Replacements in a minibinder against a Sebaldella termitidis protein

The target is the Phage-Barnase-EndoU-ColicinE5/D-RelE like nuclease 3 domain-containing protein of Sebaldella termitidis, or possibly one domain of it.

Target sequence: MGNKKIGENMKVKFIKSPQFTGELSDFKERKSDIYTAIKIILEIDINNYGTSYDCSMIAEICIKKNKEVFYVVYTVKKTAKNLILNLERFGNKAEYKKSK

Starting binder sequence: MSEEDYYDYADALYSAFAVRVLRRLGDEGLDLFFDELDGLSELVEGEGVREIVAEASSEEEVKRRIRERFLREAEKVEGFLEVFREVLEERERQ

A model of the two together, with the target as the first chain:
Amino acid sequence: MGNKKIGENMKVKFIKSPQFTGELSDFKERKSDIYTAIKIILEIDINNYGTSYDCSMIAEICIKKNKEVFYVVYTVKKTAKNLILNLERFGNKAEYKKSK
Amino acid sequence: MSEEDYYDYADALYSAFAVRVLRRLGDEGLDLFFDELDGLSELVEGEGVREIVAEASSEEEVKRRIRERFLREAEKVEGFLEVFREVLEERERQ
């Protein structure tokens, strides 16, 4: 549906798909820092701009320190207490430029 | 094993548990998984694994305490303990 702000009592939680985990692991010792940045940026984006539910979303994650850009594909599920961000895919620009 | 490796171990159990809850107990089960098992979220996304690593004396003890946390959390919801035990059994066969 449209842009909806999360409620004040909603907690944001993350779950990683096996494919997301595998793709993030390609970055080895950097994976923990990148994952932390992903969580922070996604939560900030949802808090500031709201989100759509039950549909595929793509977020651009810019690492400020070296201007590196990543993309995360995810969906958002709403439960009674939580917004659940299911992280599905992770990669750099080349993976998200798809020719038809 | 490093601390990150233990987080990966906990993550693997968490994902397998969630998938099996969905398969066995449907969408309502999965909603309860996310809403009622905050201890697992704290374990895999918060400080839980780090706290275990700080107190444990061996790799075997770290893994055992992680599994024990899953068992304790699974007891909070009817049926979840059986589902988690199936996850553990399946992983032992592999």

All structures and changes in binding described here are computed predictions, not measurements.

1. Is the E36T mutant predicted to enhance binding to the target? Prediction: No, it reduces binding, and the starting design stays. Glu36, in the binder's second helix, forms a salt bridge with target Lys81. Threonine is shorter and uncharged, and the loss of that pairing may be why the mutant has no reliably modelled position on the target.

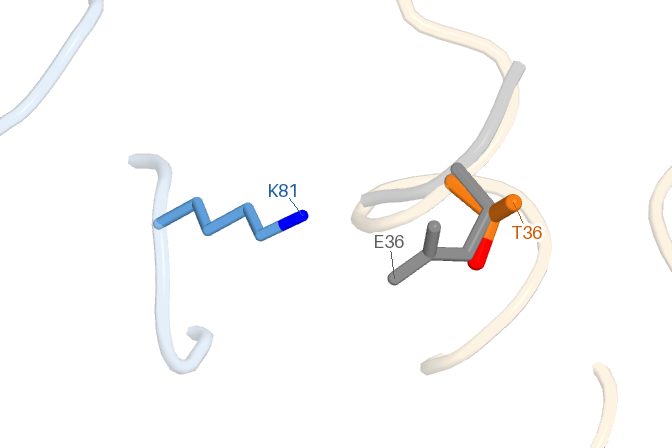
E36T beside target Lys81, with the old side chain in gray, the new one in orange and the target's residues in blue. The close-ups each come from a single predicted structure, whose polar contacts are dashed; the text goes by what most predictions agree on, which may be fewer bonds.

2. Is D31Y expected to be bad news for binding? Prediction: Yes, it is very bad news, and the replacement is dropped. Asp31, also in the binder's second helix, pairs with target Lys77. Tyrosine puts a bulky neutral ring in place of a small acid, which probably breaks the pairing, and no convincing complex emerges.

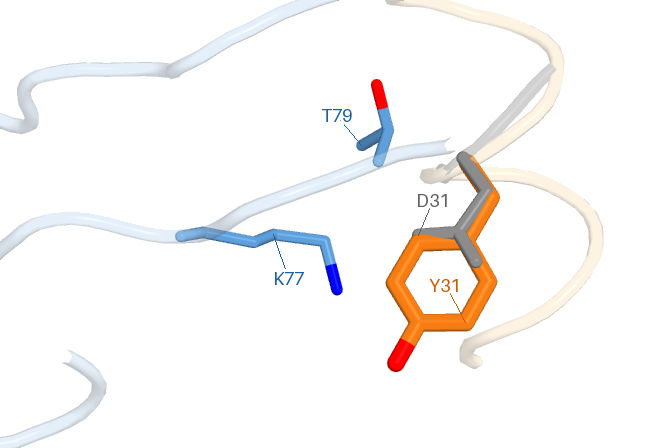
D31Y with target Lys77 and Thr79.

3. Does D11R favour or disfavour modelled binding? Prediction: It disfavours binding and is not kept. Asp11, in the binder's first helix, makes a salt bridge with target Lys16. Arginine removes the negative charge that complements this lysine, a likely reason that the binder's placement becomes uncertain.

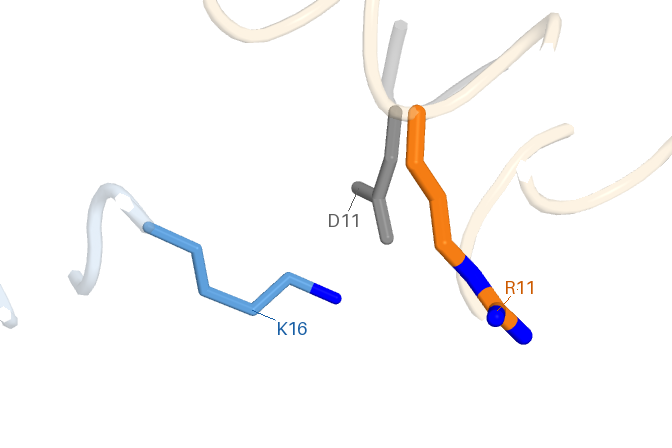
D11R with target Lys16.

4. Would D31T make the binder better? Prediction: Probably not; it looks worse than the starting design. Threonine can form hydrogen bonds, but it cannot reproduce the salt bridge from binder Asp31 to target Lys77. The mutant's docking is too uncertain to show what its hydroxyl does instead.

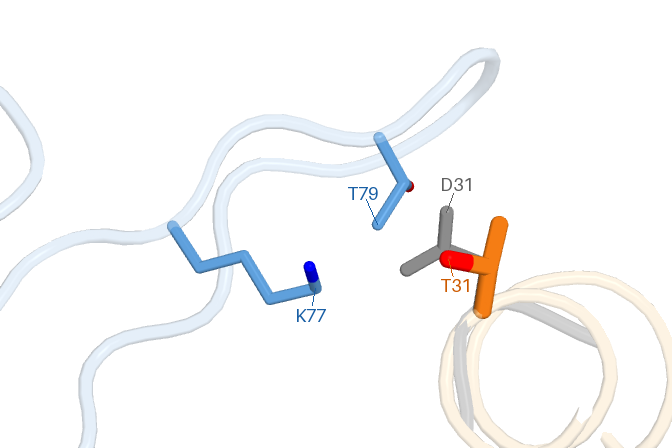
D31T with target Lys77 and Thr79.

5. Is the S15T mutant expected to bind more tightly or more loosely than the best design so far? Prediction: Much more loosely, so serine stays. Ser15, in the binder's first helix, hydrogen-bonds to the backbone of target Lys16. Threonine keeps the hydroxyl, yet gives no dependable complex. Its extra methyl group, branching next to the main chain, may fit poorly here or strain the helix.

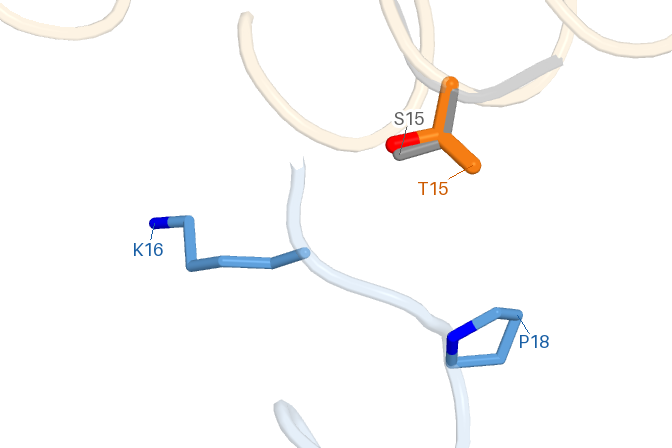
S15T with target Lys16 and Pro18.

6. Does the D31Q mutant enhance computed binding? Prediction: No, it reduces binding and is set aside. Glutamine is polar, but longer than binder Asp31 and without its charge. The attraction to target Lys77 presumably weakens, though the modelled arrangement is too doubtful to assign new contacts.

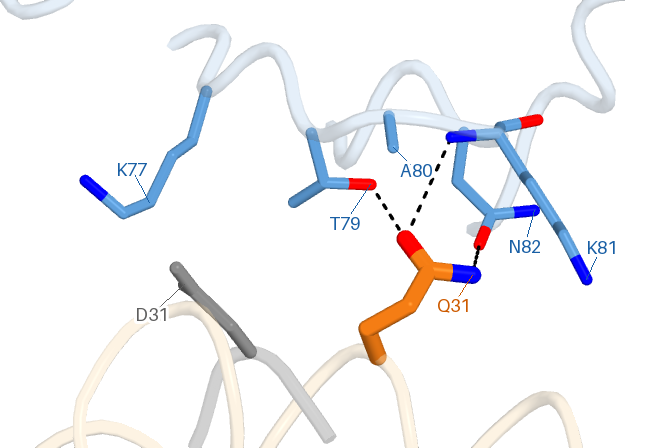
D31Q with target Lys77, Thr79, Ala80, Lys81 and Asn82.

7. Is E45R bad news for predicted binding? Prediction: Yes, the mutant fares far worse and is discarded. Glu45, in the binder's third helix, rests against target Tyr35, hydrogen-bonds to it and forms a salt bridge with target Lys39. Arginine would turn that attraction into repulsion, which may explain why the mutant finds no clear seat on the target.

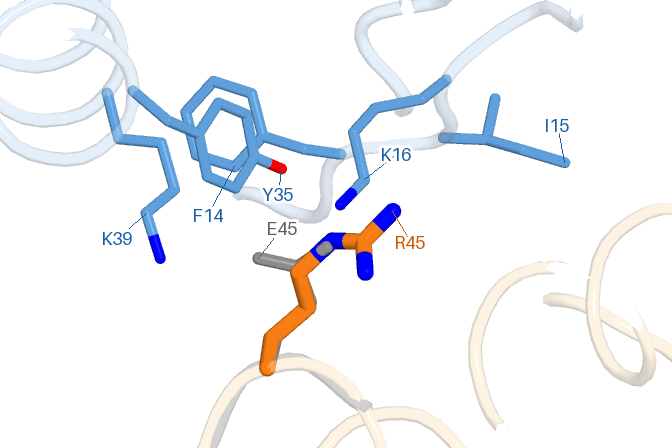
E45R with target Phe14, Ile15, Lys16, Tyr35 and Lys39.

8. Is D31H expected to favour or disfavour binding? Prediction: It disfavours binding, and the starting design remains. Histidine is mostly neutral, so it is probably a poor substitute for binder Asp31 opposite target Lys77. No trustworthy contacts can be assigned to its ring.

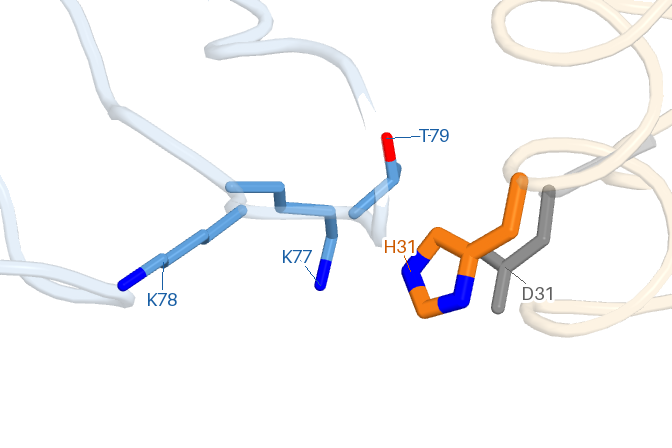
D31H with target Lys77, Lys78 and Thr79.

9. Would D11V improve the binder? Prediction: Probably not; it looks far worse and is not kept. Valine cannot make the salt bridge that binder Asp11 makes with target Lys16, and the complex becomes poorly defined. Its branched, nonpolar side chain also suits an exposed helix poorly, which might explain why it costs more than arginine does.

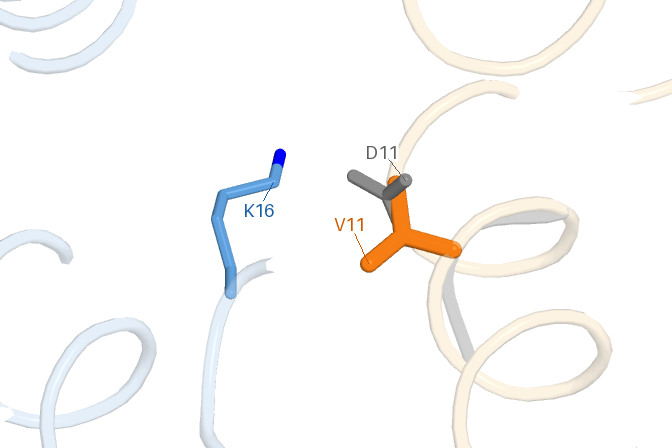
D11V with target Lys16.

10. Is the F34Q mutant predicted to bind more tightly or more loosely than the best design so far? Prediction: Neither; it binds about as well, and the starting design stays. Phe34, in the binder's second helix, lies against target Ile15 and Ile84, while its backbone hydrogen-bonds to target Lys13 and Asn82. Gln34 touches target Lys11 instead. Elsewhere, binder Asp11 gains packing against target Lys16, and binder Asp31 gains a hydrogen bond to the backbone of target Ala80. These gains may offset the losses.

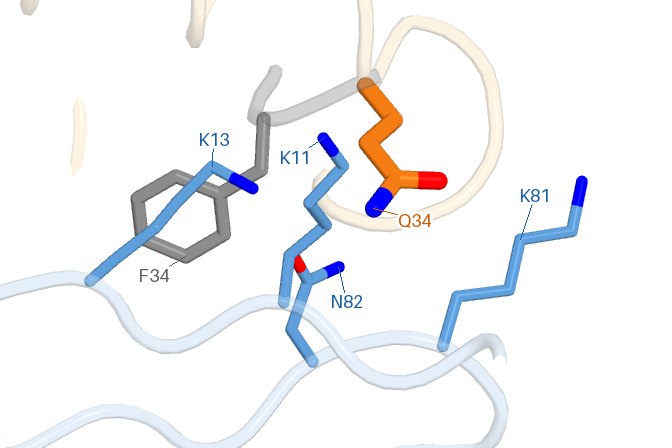
F34Q with target Lys11, Lys13, Lys81 and Asn82.

11. Does the D38E mutant enhance modelled binding? Prediction: Yes, it enhances binding greatly and becomes the best design so far. Asp38, in the binder's third helix, has a salt bridge with target Lys13, whereas the longer Glu38 makes no lasting contact with the target. Binder Glu4 also loses its hydrogen bond to target Ser32. These contacts do not explain the gain.

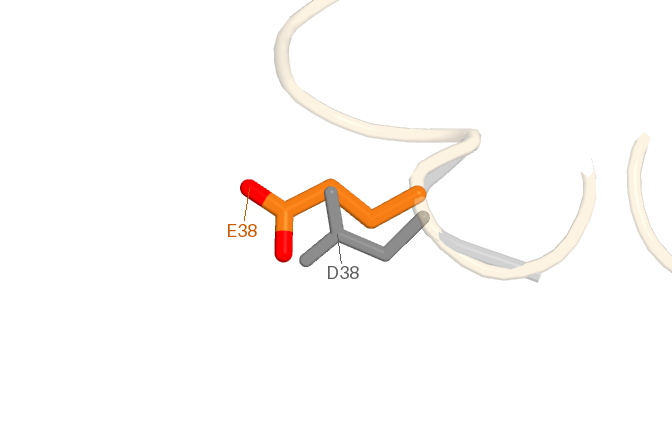
D38E, with no target residue near enough to be drawn.

12. Is D11S, added to the D38E design, bad news for predicted binding? Prediction: Yes, very bad news, so aspartate stays. Serine is small and polar, but lacks the charge that pairs binder Asp11 with target Lys16. The mutant cannot be placed with any certainty, suggesting that polarity alone is not enough here.

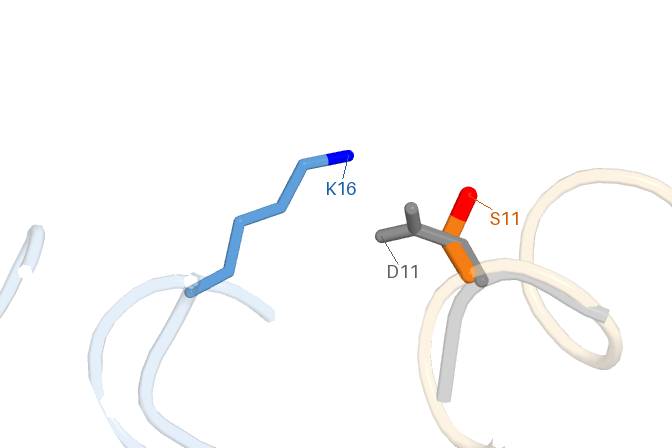
D11S with target Lys16.

13. Does D8Y favour or disfavour computed binding? Prediction: It strongly disfavours binding and is dropped. Asp8, in the binder's first helix, forms a salt bridge with target Lys31. With tyrosine, no reliable complex is found. The lost charge, the added bulk or both could be responsible.

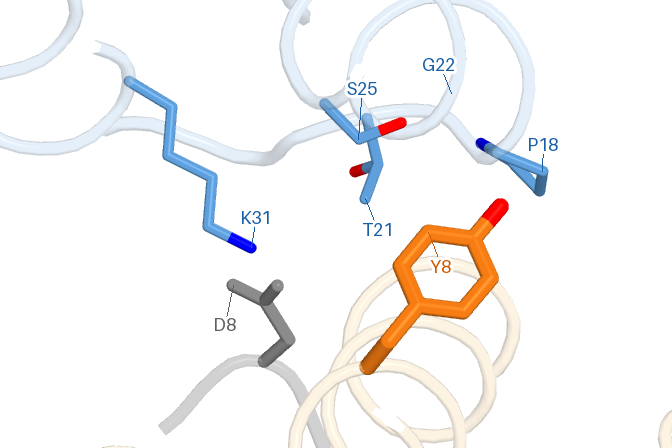
D8Y with target Pro18, Thr21, Gly22, Ser25 and Lys31.

14. Would D31N make the binder better? Prediction: Probably not; it looks far worse than the D38E design. In that design, binder Asp31 has different partners than at the start: it hydrogen-bonds to target Thr79, Asn82 and the backbone of Lys81, and leans on that lysine. Asparagine is nearly the same shape, yet leaves the docking unresolved. This suggests that the target loop needs a charged group with two oxygens to accept hydrogen bonds.

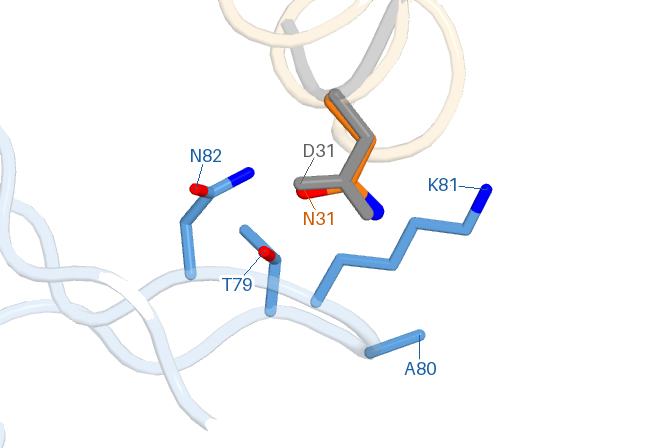
D31N with target Thr79, Ala80, Lys81 and Asn82.

15. Is the F34I mutant expected to bind more tightly or more loosely than the best design so far? Prediction: Far more loosely, and it is set aside. Binder Phe34 now nestles against target Lys13, Ile15 and Ile84, while the mutant has no well-defined position. Isoleucine's branched shape may suit this patch poorly. Glutamine is tolerated in the starting design, however, so losing the ring may not be the whole explanation.

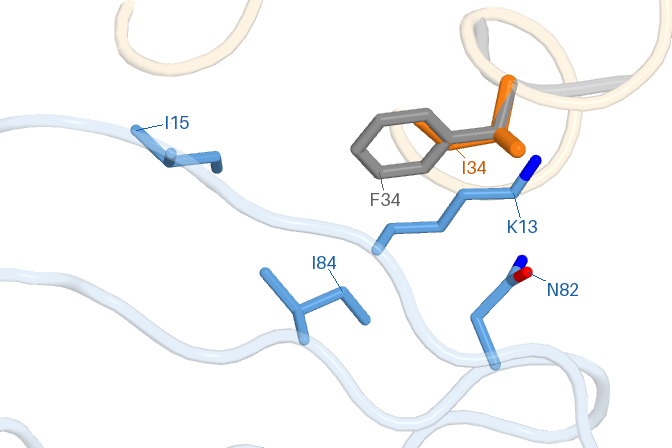
F34I with target Lys13, Ile15, Asn82 and Ile84.

16. Is the S57E mutant predicted to enhance binding? Prediction: No, binding is essentially unaltered, and the replacement is not kept. Position 57 lies in a binder loop, where neither serine nor glutamate keeps in contact with the target. Extra negative charge appears to do little without a partner.

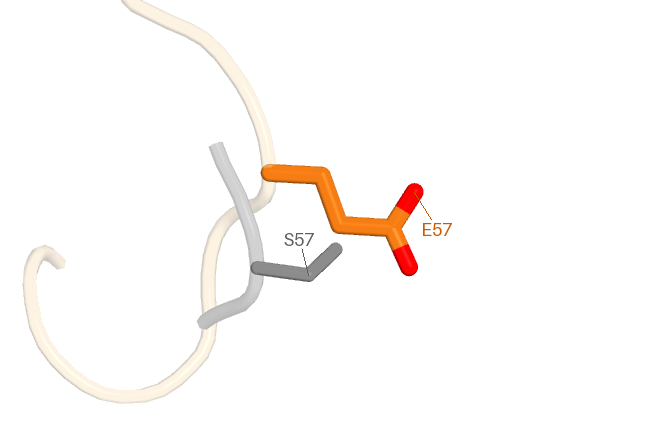
S57E, with no target residue near enough to be drawn.

17. Is S41E expected to be bad news for binding? Prediction: No, it is good news, and S41E joins D38E in the best design so far. Ser41, in the binder's third helix, has no persistent target contact in the D38E design. The longer, charged Glu41 reaches target Lys13 and forms a salt bridge, the likely source of the gain. Binder Glu45 also regains a hydrogen bond to target Tyr35.

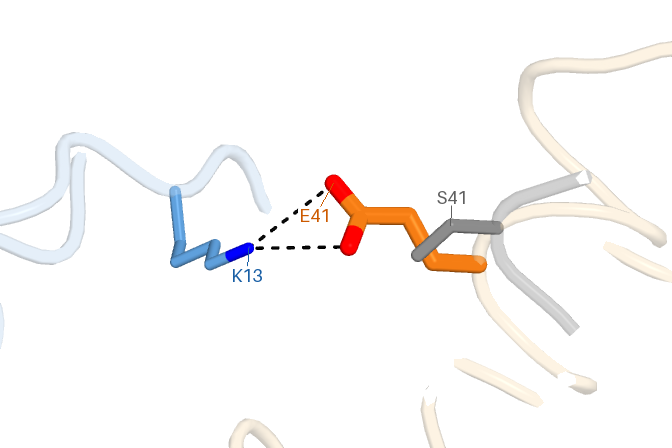
S41E with target Lys13.

18. Does S15N favour or disfavour modelled binding? Prediction: It favours binding and is carried forward with D38E and S41E. Like the serine, binder Asn15 hydrogen-bonds to the backbone of target Lys16, and it also sits against that residue. This closer fit seems to outweigh two losses: the packing of binder Asp11 against target Lys16, and the hydrogen bond from binder Glu45 to target Tyr35.

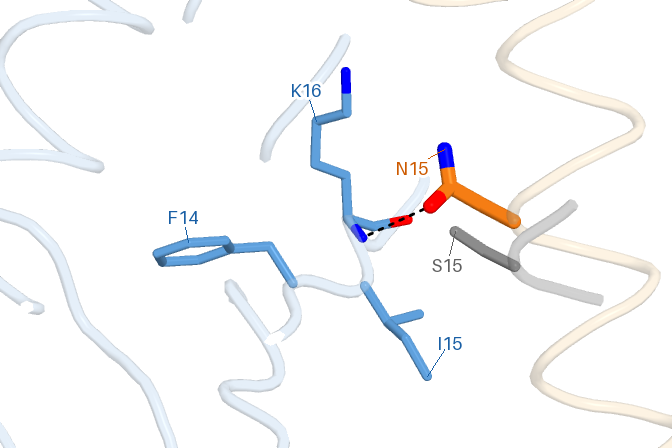
S15N with target Phe14, Ile15 and Lys16.

19. Would D31R improve the binder? Prediction: Probably not; it looks far worse and is discarded. Binder Asp31 hydrogen-bonds to target Thr79 and Asn82 and to the backbone of Ala80 and Lys81, whereas Arg31 only rests against Thr79. Binder Asp35 also loses its salt bridge with target Lys81. Binder Asp27 shifts its packing from target Thr79 to Lys77, and binder Glu41 gains packing against target Lys13, but these changes apparently cannot make up for the lost network.

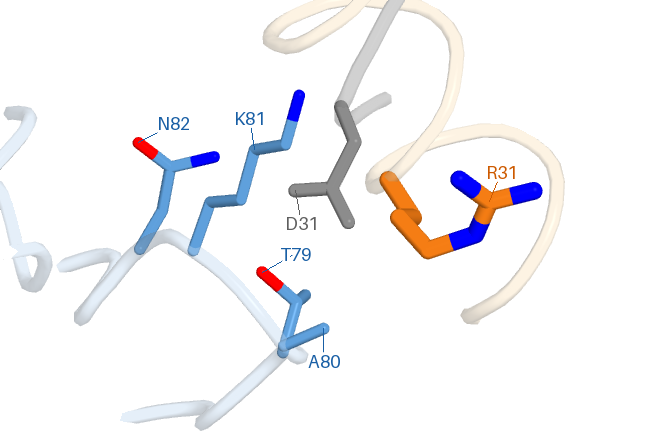
D31R with target Thr79, Ala80, Lys81 and Asn82.

The best design overall carries S15N, D38E and S41E. It is predicted to bind far better than the starting design, and its interface is modelled with confidence.

Final binder sequence: MSEEDYYDYADALYNAFAVRVLRRLGDEGLDLFFDELEGLEELVEGEGVREIVAEASSEEEVKRRIRERFLREAEKVEGFLEVFREVLEERERQ

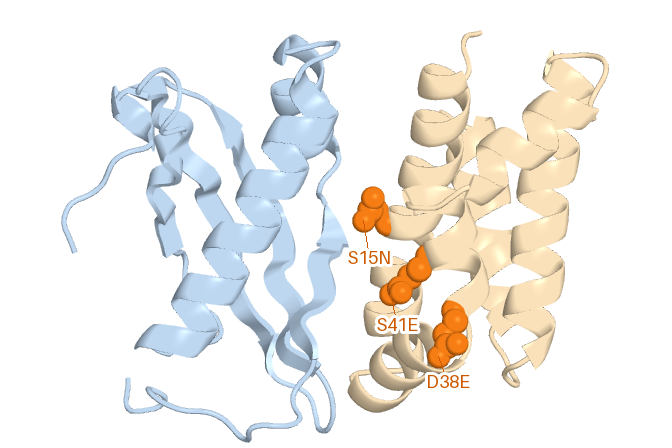
The whole final complex, with the target in pale blue, the binder in pale orange and the S15N, D38E and S41E side chains as orange spheres.

The predictions favour a binder that meets this target's lysines with well-placed acids. Binder Glu4 and Asp8 pair with target Lys31, and the other pairs, binder first, are Asp11 with Lys16, Asp27 with Lys77, Asp35 with Lys81, Glu41 with Lys13 and Glu45 with Lys39. Binder position 31 calls for aspartate, which hydrogen-bonds into the target loop from Thr79 to Asn82 and outperforms every alternative tried, even asparagine.

The preferred design also covers a nonpolar patch, target Ile15 and Ile84, with binder Ala18, Leu30 and Phe34, though only Phe34 is tested. Asparagine is favoured at binder position 15, against the backbone of target Lys16, and glutamate at binder position 38, for reasons the contacts leave open.

The predictions argue against removing or reversing the charge at binder positions 8, 11, 31, 36 and 45, and against the branched side chains of threonine at 15 and isoleucine at 34. They favour adding an acid where it can reach a target lysine, as at position 41, and show no benefit from one added away from the interface at position 57.